# Side-chain requirements of a minibinder for a bacterial CoA-binding protein

A surface made of glycine-rich loops, short nonpolar stretches and charged side chains sets a binder two tasks: covering exposed backbone closely, and accommodating groups that are costly to remove from water. The site examined here, on a bacterial CoA-binding protein, posed both. All structures and binding effects below were model predictions, and experiments might show otherwise.

Target sequence: MKTSTLIIGASAKPDRYANKAQRALSEGGRSVIPYNPRGGEIDGLQVVTDLADIEQVIDTITLYVRPSILEPLVPDLIALKPRRVIFNPGTEDAASELAFSAVGVEVVRGCTLVMLGTGQYG

Starting design, a 94-residue minibinder: QNLMTEEEIYELLKGMSKKEIIAYGKKLFKDFVKANKGDKRKVEIMTDLFDMFMALFNGEYKFDADEGDEPVKDPDEDLLYVAITFVNQLQLAQ

Folding the sequences together gives this model.
């Protein structure tokens, strides 16, 4: 079964780090699920607007939203039972990090692009 | 391996002013580029991280992948966490 990376705060704008991350993940042959309430299609991938619609196994969640946007989503993200959540720079939120770690999800403070480019991603 | 733990990075940076943290980050990035100039891809990736670090510290980061525009992060405490992440990612990439 292929595992996927869920991008919270996916963007169609090429200069945004979330878009760079999606392209880097796809170029590396990884399955990617972009999430954004605005919907649409980004680089050929249908954007998910409702986390409850995700049926794929999610290995990693990578975060590209500010804490105030993240906090309401945390219960739905925990329900996906990811192995790992990556807090990219500027997304750190102590309460959400604690919530993930309390249920056994690995919390990583890192940069997804750096992790991909340096072999830290896995 | 002479890698610092995250706790050691925290202890180092908490004793620095904002200006000192920026100067330290610039020195680390300069040294990284010098040591890795034969690896253009790695230098490009770490340049993106450095630019993000600088933008966050200068209050210029545009964080707009959500429905909202333009939160600017500038509380000193949040910047320390950004700096810890930058230092750790840079040392692990060496």
């Amino acid at each position: 079964m292929k595992t996927s990376t869920l991008i919270i705060g996916a963007s169609a704008k090429p200069d945004r780090y979330a878009n760079k991350a999606q392209r880097a993940l796809s170029e590396g042959g990884r399955s990617v699920i972009p999430y954004n309430p605005r919907g649409g299609e980004i680089d050929g991938l249908q954007v998910v607007t409702d986390l409850a619609d995700i049926e794929q196994v999610i290995d990693t969640i990578t975060l590209y939203v500010r804490p105030s946007i993240l906090e309401p989503l945390v219960p739905d993200l925990i329900a996906l039972k990811p192995r790992r959540v990556i807090f990219n720079p500027g997304t750190e939120d102590a309460a959400s990090e604690l919530a993930f770690s309390a249920v056994g999800v690995e919390v990583v403070r890192g940069c997804t692009l750096v992790m991909l480019g340096t072999g830290q991603y896995g | 391996q002479n890698l610092m733990t995250e706790e050691e990075i925290y202890e180092l940076l908490k004793g620095m002013s904002k200006k000192e943290i920026i100067a330290y980050g610039k020195k680390l990035f300069k040294d990284f580029v010098k040591a890795n100039k034969g690896d253009k891809r790695k230098v490009e990736i770490m340049t993106d991280l450095f630019d993000m670090f600088m933008a966050l510290f200068n209050g210029e980061y545009k964080f707009d992948a959500d429905e909202g525009d333009e939160p600017v992060k500038d509380p000193d405490e949040d910047l320390l966490y950004v700096a810890i992440t930058f230092v750790n990612q840079l040392q692990l990439a060496q």

The binder met the target through helix 3, helix 4 and the loop between them. Each mutant was made from, and compared with, the best binder up to that point, termed the working design.

## The loop and its flanking helices

Phe63Leu altered a loop residue whose ring lay against target Tyr64, Val65, Arg66 and Thr91. Once it was in the sequence, predicted affinity was lower, and it was not kept. Leucine reached the same partners, so the broader aromatic ring probably fitted them better.

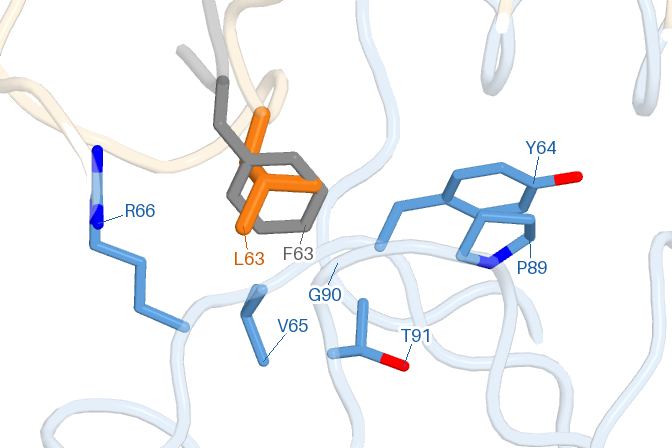
Phe63Leu beside target Tyr64, Val65, Arg66 and Thr91, with the old side chain gray, the new one orange and target residues blue. Only one of the repeated predictions is pictured each time, with dashes for its possible hydrogen bonds; the description keeps to bonds found in a majority of the models.

Leu56Phe changed a helix 3 residue resting on target Pro89 and Gly90. Introducing it gave a large improvement in predicted binding, and this became the working design. Phenylalanine kept those partners, and binder Val82 gained contact with Pro89. A flat ring plausibly suited the proline ring and the exposed glycine backbone.

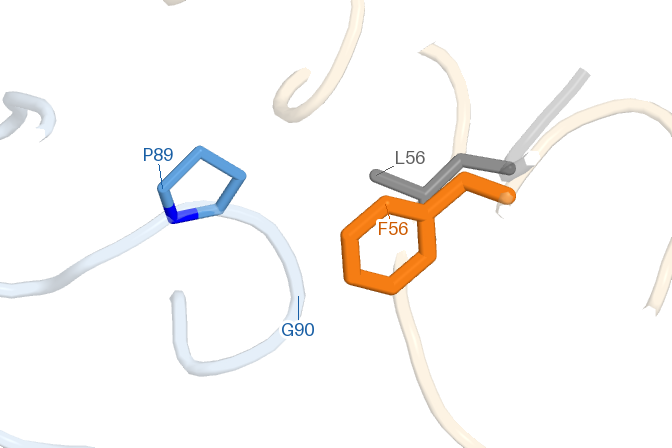
Leu56Phe with target Pro89 and Gly90.

Ile45Ala/Tyr81Ala shortened an isoleucine touching target Val114 and Gly117 and a tyrosine touching target Glu92 and Arg109. The pair seemed to help modelled binding and was carried forward. Ala45 only grazed the target, while Ala81 retained Glu92. Binder Arg41 gained a hydrogen bond to the target Leu116 backbone, and binder Asp48 met target Leu113 but lost its hydrogen bond to Tyr17. Less bulk may have let the helices settle differently, although neither mutation could be credited alone.

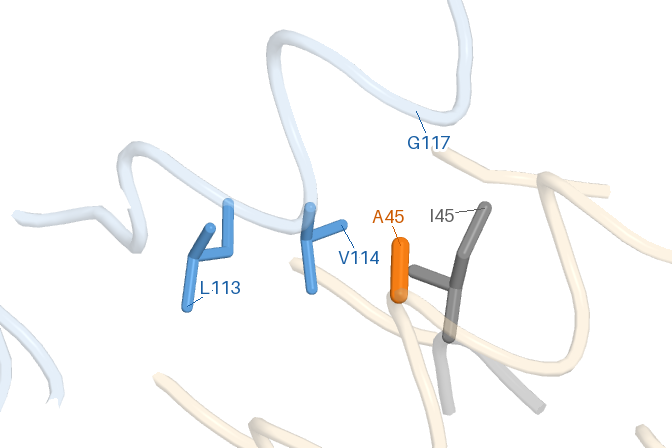
Ile45Ala with target Leu113, Val114 and Gly117.

Asp74Leu replaced a loop residue that had no persistent target contact. With it in place, computed affinity was higher, and it joined the working design. Leucine merely brushed target Gly90, while binder Phe63 regained a contact with target Thr91 lost in the preceding step. Such sparse changes suggested an indirect effect on the loop.

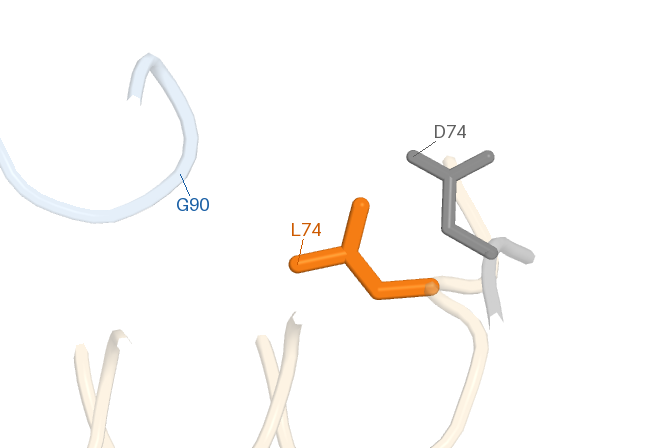
Asp74Leu with target Gly90.

## Along helix 4

Leu92Ser exchanged a leucine that only skimmed target Gln120. It brought no appreciable shift in predicted binding and was not adopted. Ser92 formed a backbone hydrogen bond with Gln120 while binder Gln89 lost its own bond to that residue, possibly an even trade.

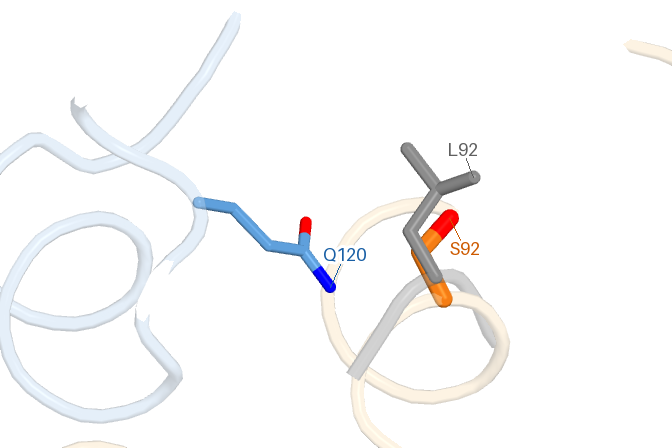
Leu92Ser with target Gln120.

Ala81Gln lengthened a side chain in contact with target Glu92. It seemed binding-neutral in the model, so alanine stayed. Glutamine kept Glu92 and hydrogen-bonded to target Arg109, which may only have repaid the cost of desolvating and ordering it.

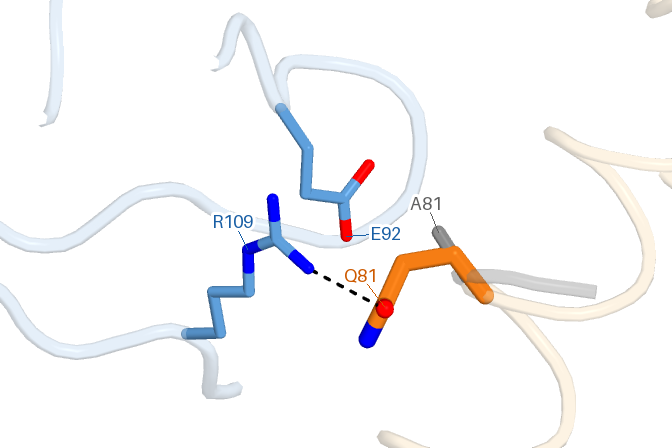
Ala81Gln with target Glu92 and Arg109.

Thr85Ser removed a methyl group from the residue seated on target Gly110. This mutant was expected to bind more weakly than the working design. Serine made only marginal contacts, and binder Gln89 and Ala93 lost their respective links to target Gln120 and Thr118. The methyl probably helped to seat helix 4.

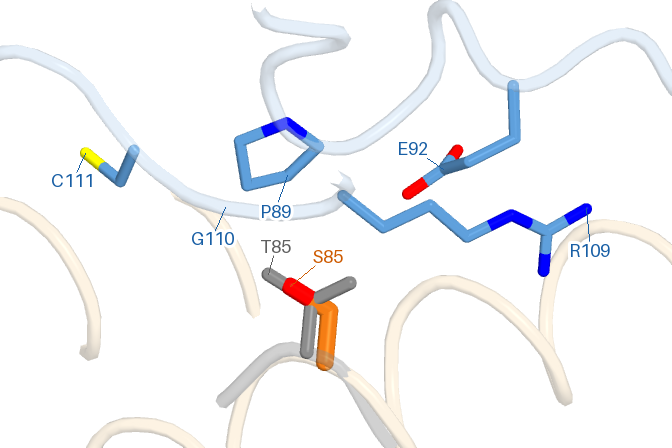
Thr85Ser with target Pro89, Glu92, Arg109 and Gly110.

## The loop and the patch around target Pro89

Phe56Asn/Asp64Leu replaced both the ring on target Pro89 and Gly90 and an aspartate hydrogen-bonded to target Ser11. The result was a large decline in predicted binding. Asn56 held no stable contact, Leu64 made only glancing ones, and binder Phe63 lost target Val65 and Arg66. Given the earlier gain from Phe56, losing that ring was a likely cause, though not an isolated one.

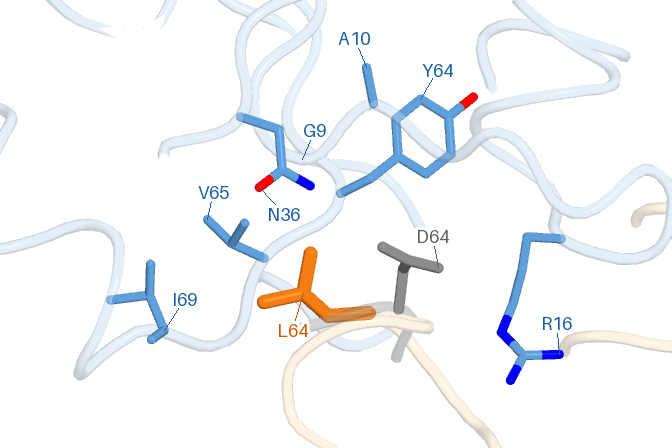
Asp64Leu with target Arg16, Tyr64, Val65 and nearby residues.

Lys62Glu/Val82Asn changed a lysine lying against target Arg16 and a valine against target Pro89. The pair appeared to hurt modelled binding. Both new residues kept only faint contact, and Glu62 formed no salt bridge with Arg16. A polar amide may have suited the proline poorly, but the two effects were not separated.

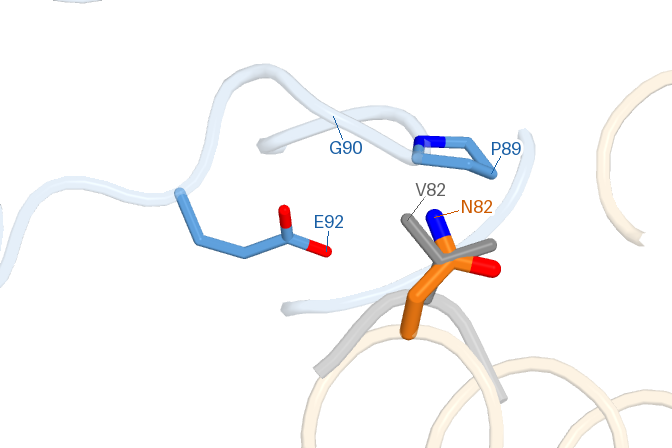
Val82Asn with target Pro89, Gly90 and Glu92.

Asp69Trp removed a carboxylate paired with target Lys13 and Arg16. Once it was made, predicted affinity was essentially unchanged, and aspartate was retained. Tryptophan found no lasting partner, suggesting that those salt bridges contributed little net energy.

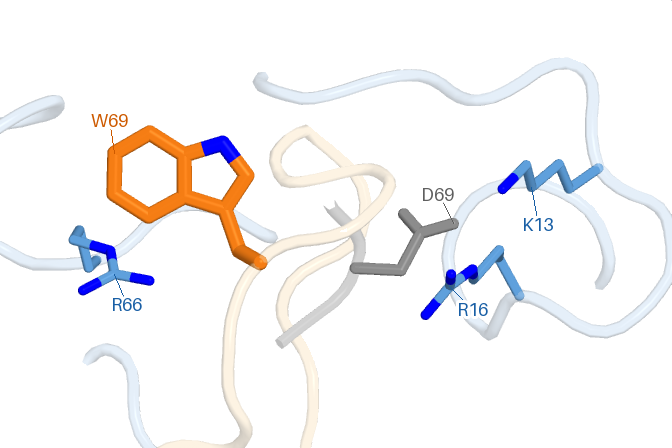
Asp69Trp with target Lys13, Arg16 and Arg66.

Asp64Thr replaced the hydrogen-bond partner of target Ser11. It produced no real shift in computed binding and was set aside. Threonine touched target Gly9 and Ser11 without the hydrogen bond, which therefore seemed replaceable.

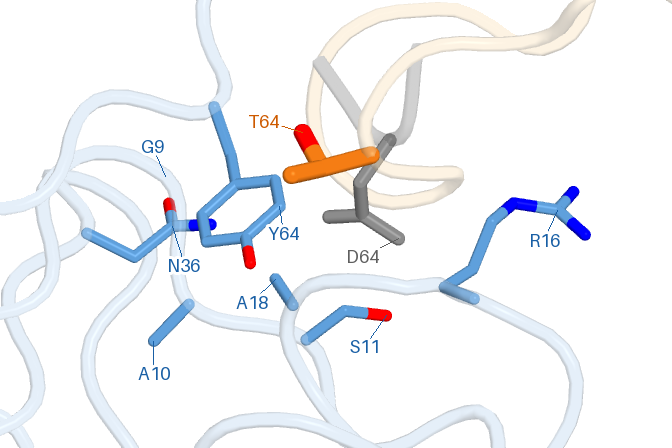
Asp64Thr with target Gly9, Ser11 and nearby residues.

Glu67Gly deleted a side chain that scarcely reached target Arg38. It looked neutral for predicted binding and was not kept. Glycine was similarly peripheral, consistent with a minor role for this position.

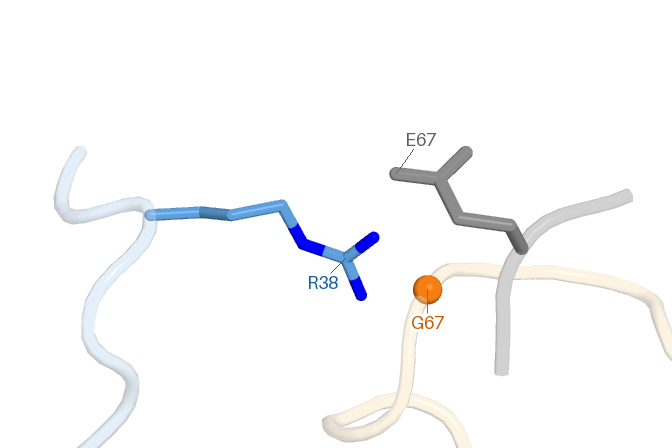
Glu67Gly with target Arg38.

## The faces of helices 3 and 4

Asp51Glu/Phe56Trp enlarged a residue at the edge of target Tyr17 and the ring covering target Pro89 and Gly90. Binding was expected to be on par with that of the working design, which stood. Glu51 remained marginal. Trp56 kept both partners and hydrogen-bonded to the Pro89 backbone, while binder Phe63 lost Gly90. Either aromatic residue apparently could cover this patch, at least in this pairing.

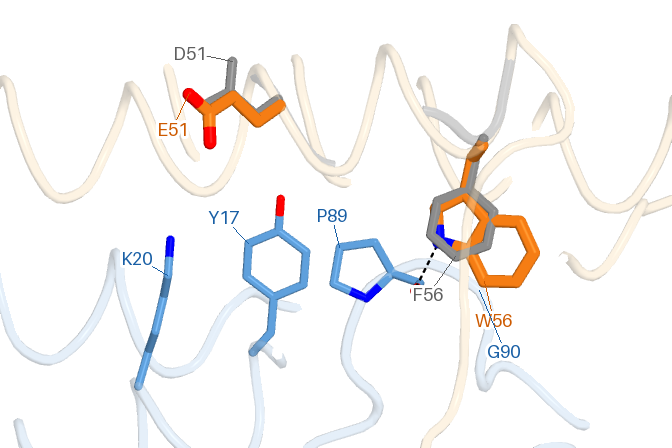
Asp51Glu/Phe56Trp with target Tyr17, Lys20, Pro89 and Gly90.

Val82Arg put a long, charged residue in place of the valine on target Pro89. With arginine there, predicted affinity was far lower. It still touched Pro89 and formed a salt bridge with target Glu92, but binder Ala81 lost Glu92 and binder Gln89 lost its hydrogen bond to target Gln120. As with the mutant containing Asn82, the result suggested a preference for a compact nonpolar residue.

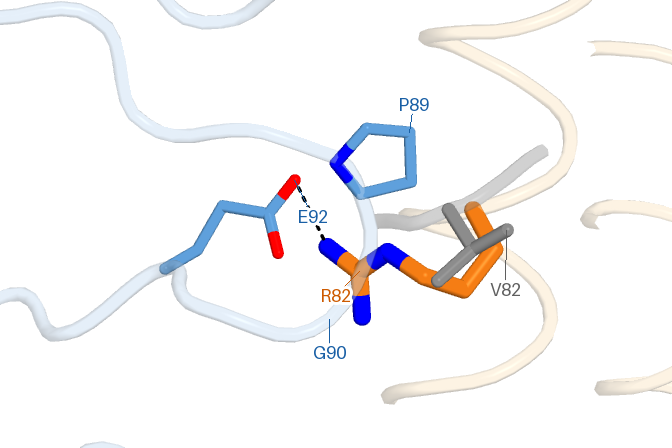
Val82Arg with target Pro89, Gly90 and Glu92.

Met52Gln substituted an amide for the thioether spanning target Tyr17 and Pro89. Introducing it left modelled binding about the same, and methionine stayed. Glutamine kept only Tyr17, while binder Ala45 gained contact with target Val114, perhaps in compensation.

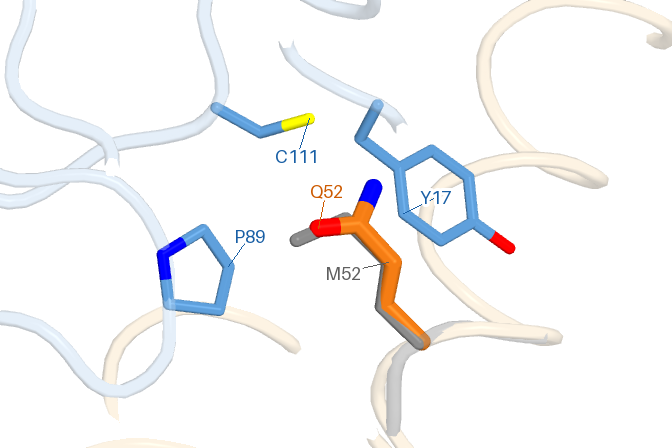
Met52Gln with target Tyr17, Pro89 and Cys111.

Thr85Tyr placed an aromatic ring where threonine met target Gly110. It seemed to hurt predicted binding severely. Tyrosine kept Gly110 and hydrogen-bonded to the target Cys111 backbone, but binder Leu49 lost Cys111 and binder Met46 lost target Val114. The ring probably displaced helix 3 from these partners. Together with the serine result, this implied a narrow size tolerance.

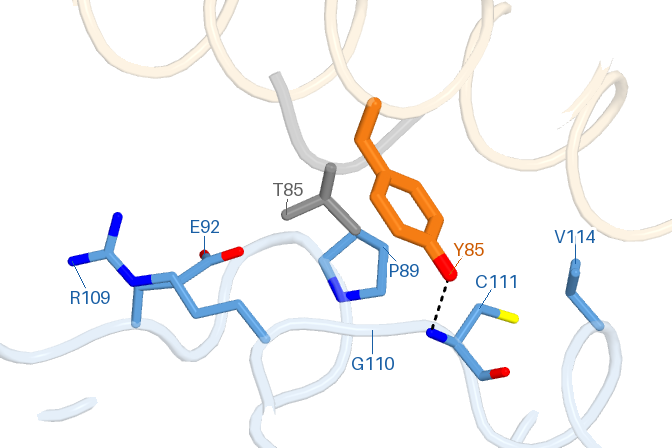
Thr85Tyr with target Gly110, Cys111, Val114 and nearby residues.

## Loop positions around binder Phe63

Asp66Glu extended an acid paired with target Arg66. The mutant was expected to bind about as well as the working design and was not adopted. Glutamate preserved the salt bridge and added contact with target Ile69, so either length apparently served.

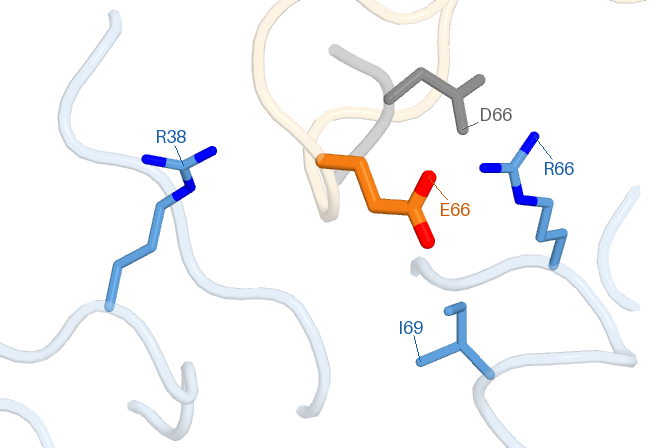
Asp66Glu with target Arg38, Arg66 and Ile69.

Ala65Trp enlarged a residue in slight contact with target Arg38 and Ile69. It appeared binding-neutral in the model, and alanine remained. Trp65 spread over target Gly9, Tyr35, Asn36, Pro37, Val65 and Ile69, with a backbone hydrogen bond to Arg38. The contacts did not explain the absence of a gain.

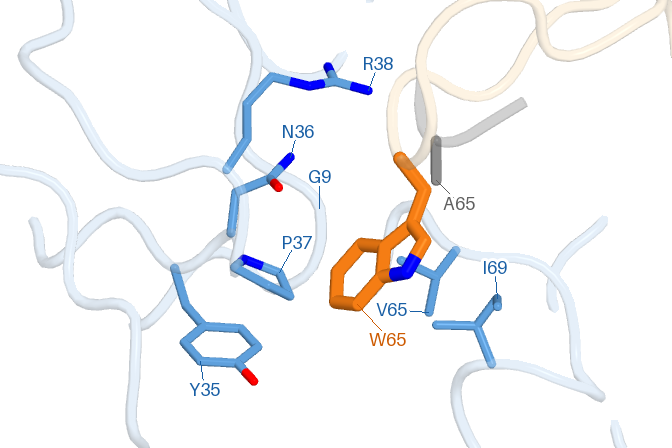
Ala65Trp with target Gly9, Tyr35, Asn36, Pro37, Arg38, Val65 and Ile69.

Tyr61Ile replaced a ring lying against target Tyr17. Once it was in the sequence, computed affinity was lower, and tyrosine was kept. Isoleucine hardly reached Tyr17, and binder Phe63 lost target Val65. The aromatic pairing may have both supplied contact and steadied the loop.

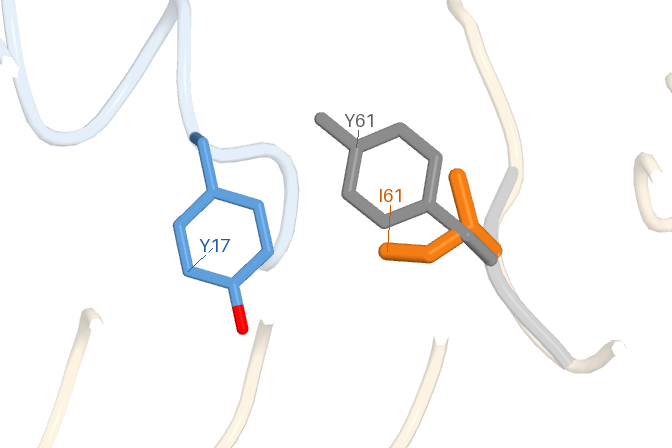
Tyr61Ile with target Tyr17.

## The interface as a whole

The best design carried Ile45Ala/Leu56Phe/Asp74Leu/Tyr81Ala. It was predicted to bind far better than the starting design, and its interface was modelled with confidence.

Final sequence: QNLMTEEEIYELLKGMSKKEIIAYGKKLFKDFVKANKGDKRKVEAMTDLFDMFMAFFNGEYKFDADEGDEPVKLPDEDLLAVAITFVNQLQLAQ

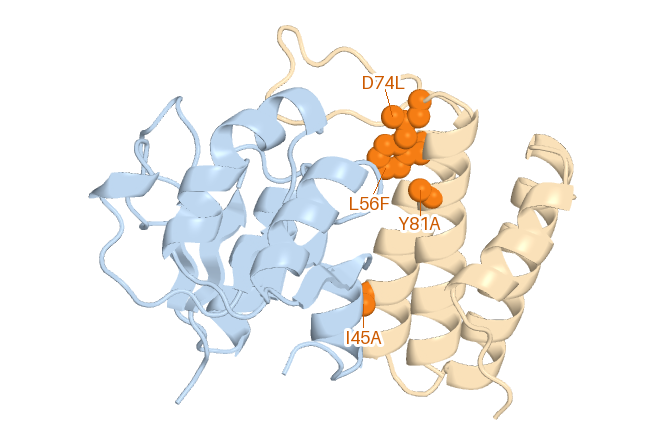
The final complex, with the target pale blue, the binder pale orange and side chains that differ from the start as orange spheres.

The predictions favored aromatic residues at binder position 56 over target Pro89 and Gly90, at 63 against target Tyr64 to Arg66, and at 61 beside target Tyr17. On helix 4 they favored compact, branched side chains, with Val82 on target Pro89 and Thr85 on target Gly110. Binder Met46, Leu49 and Gln89 covered target Val114 but were never varied. Alanines at 45 and 81 were favored as a pair, and leucine was preferred to aspartate at 74, whereas the tested positions from 64 to 69 tolerated single substitutions without gain.

The changes to avoid, according to the predictions, were removing the aromatic rings at 56, 61 or 63, placing a polar or charged residue at 82, and shrinking or greatly enlarging residue 85. An added hydrogen bond or salt bridge was no reliable route to better predicted binding, particularly when it came at the expense of neighboring packing.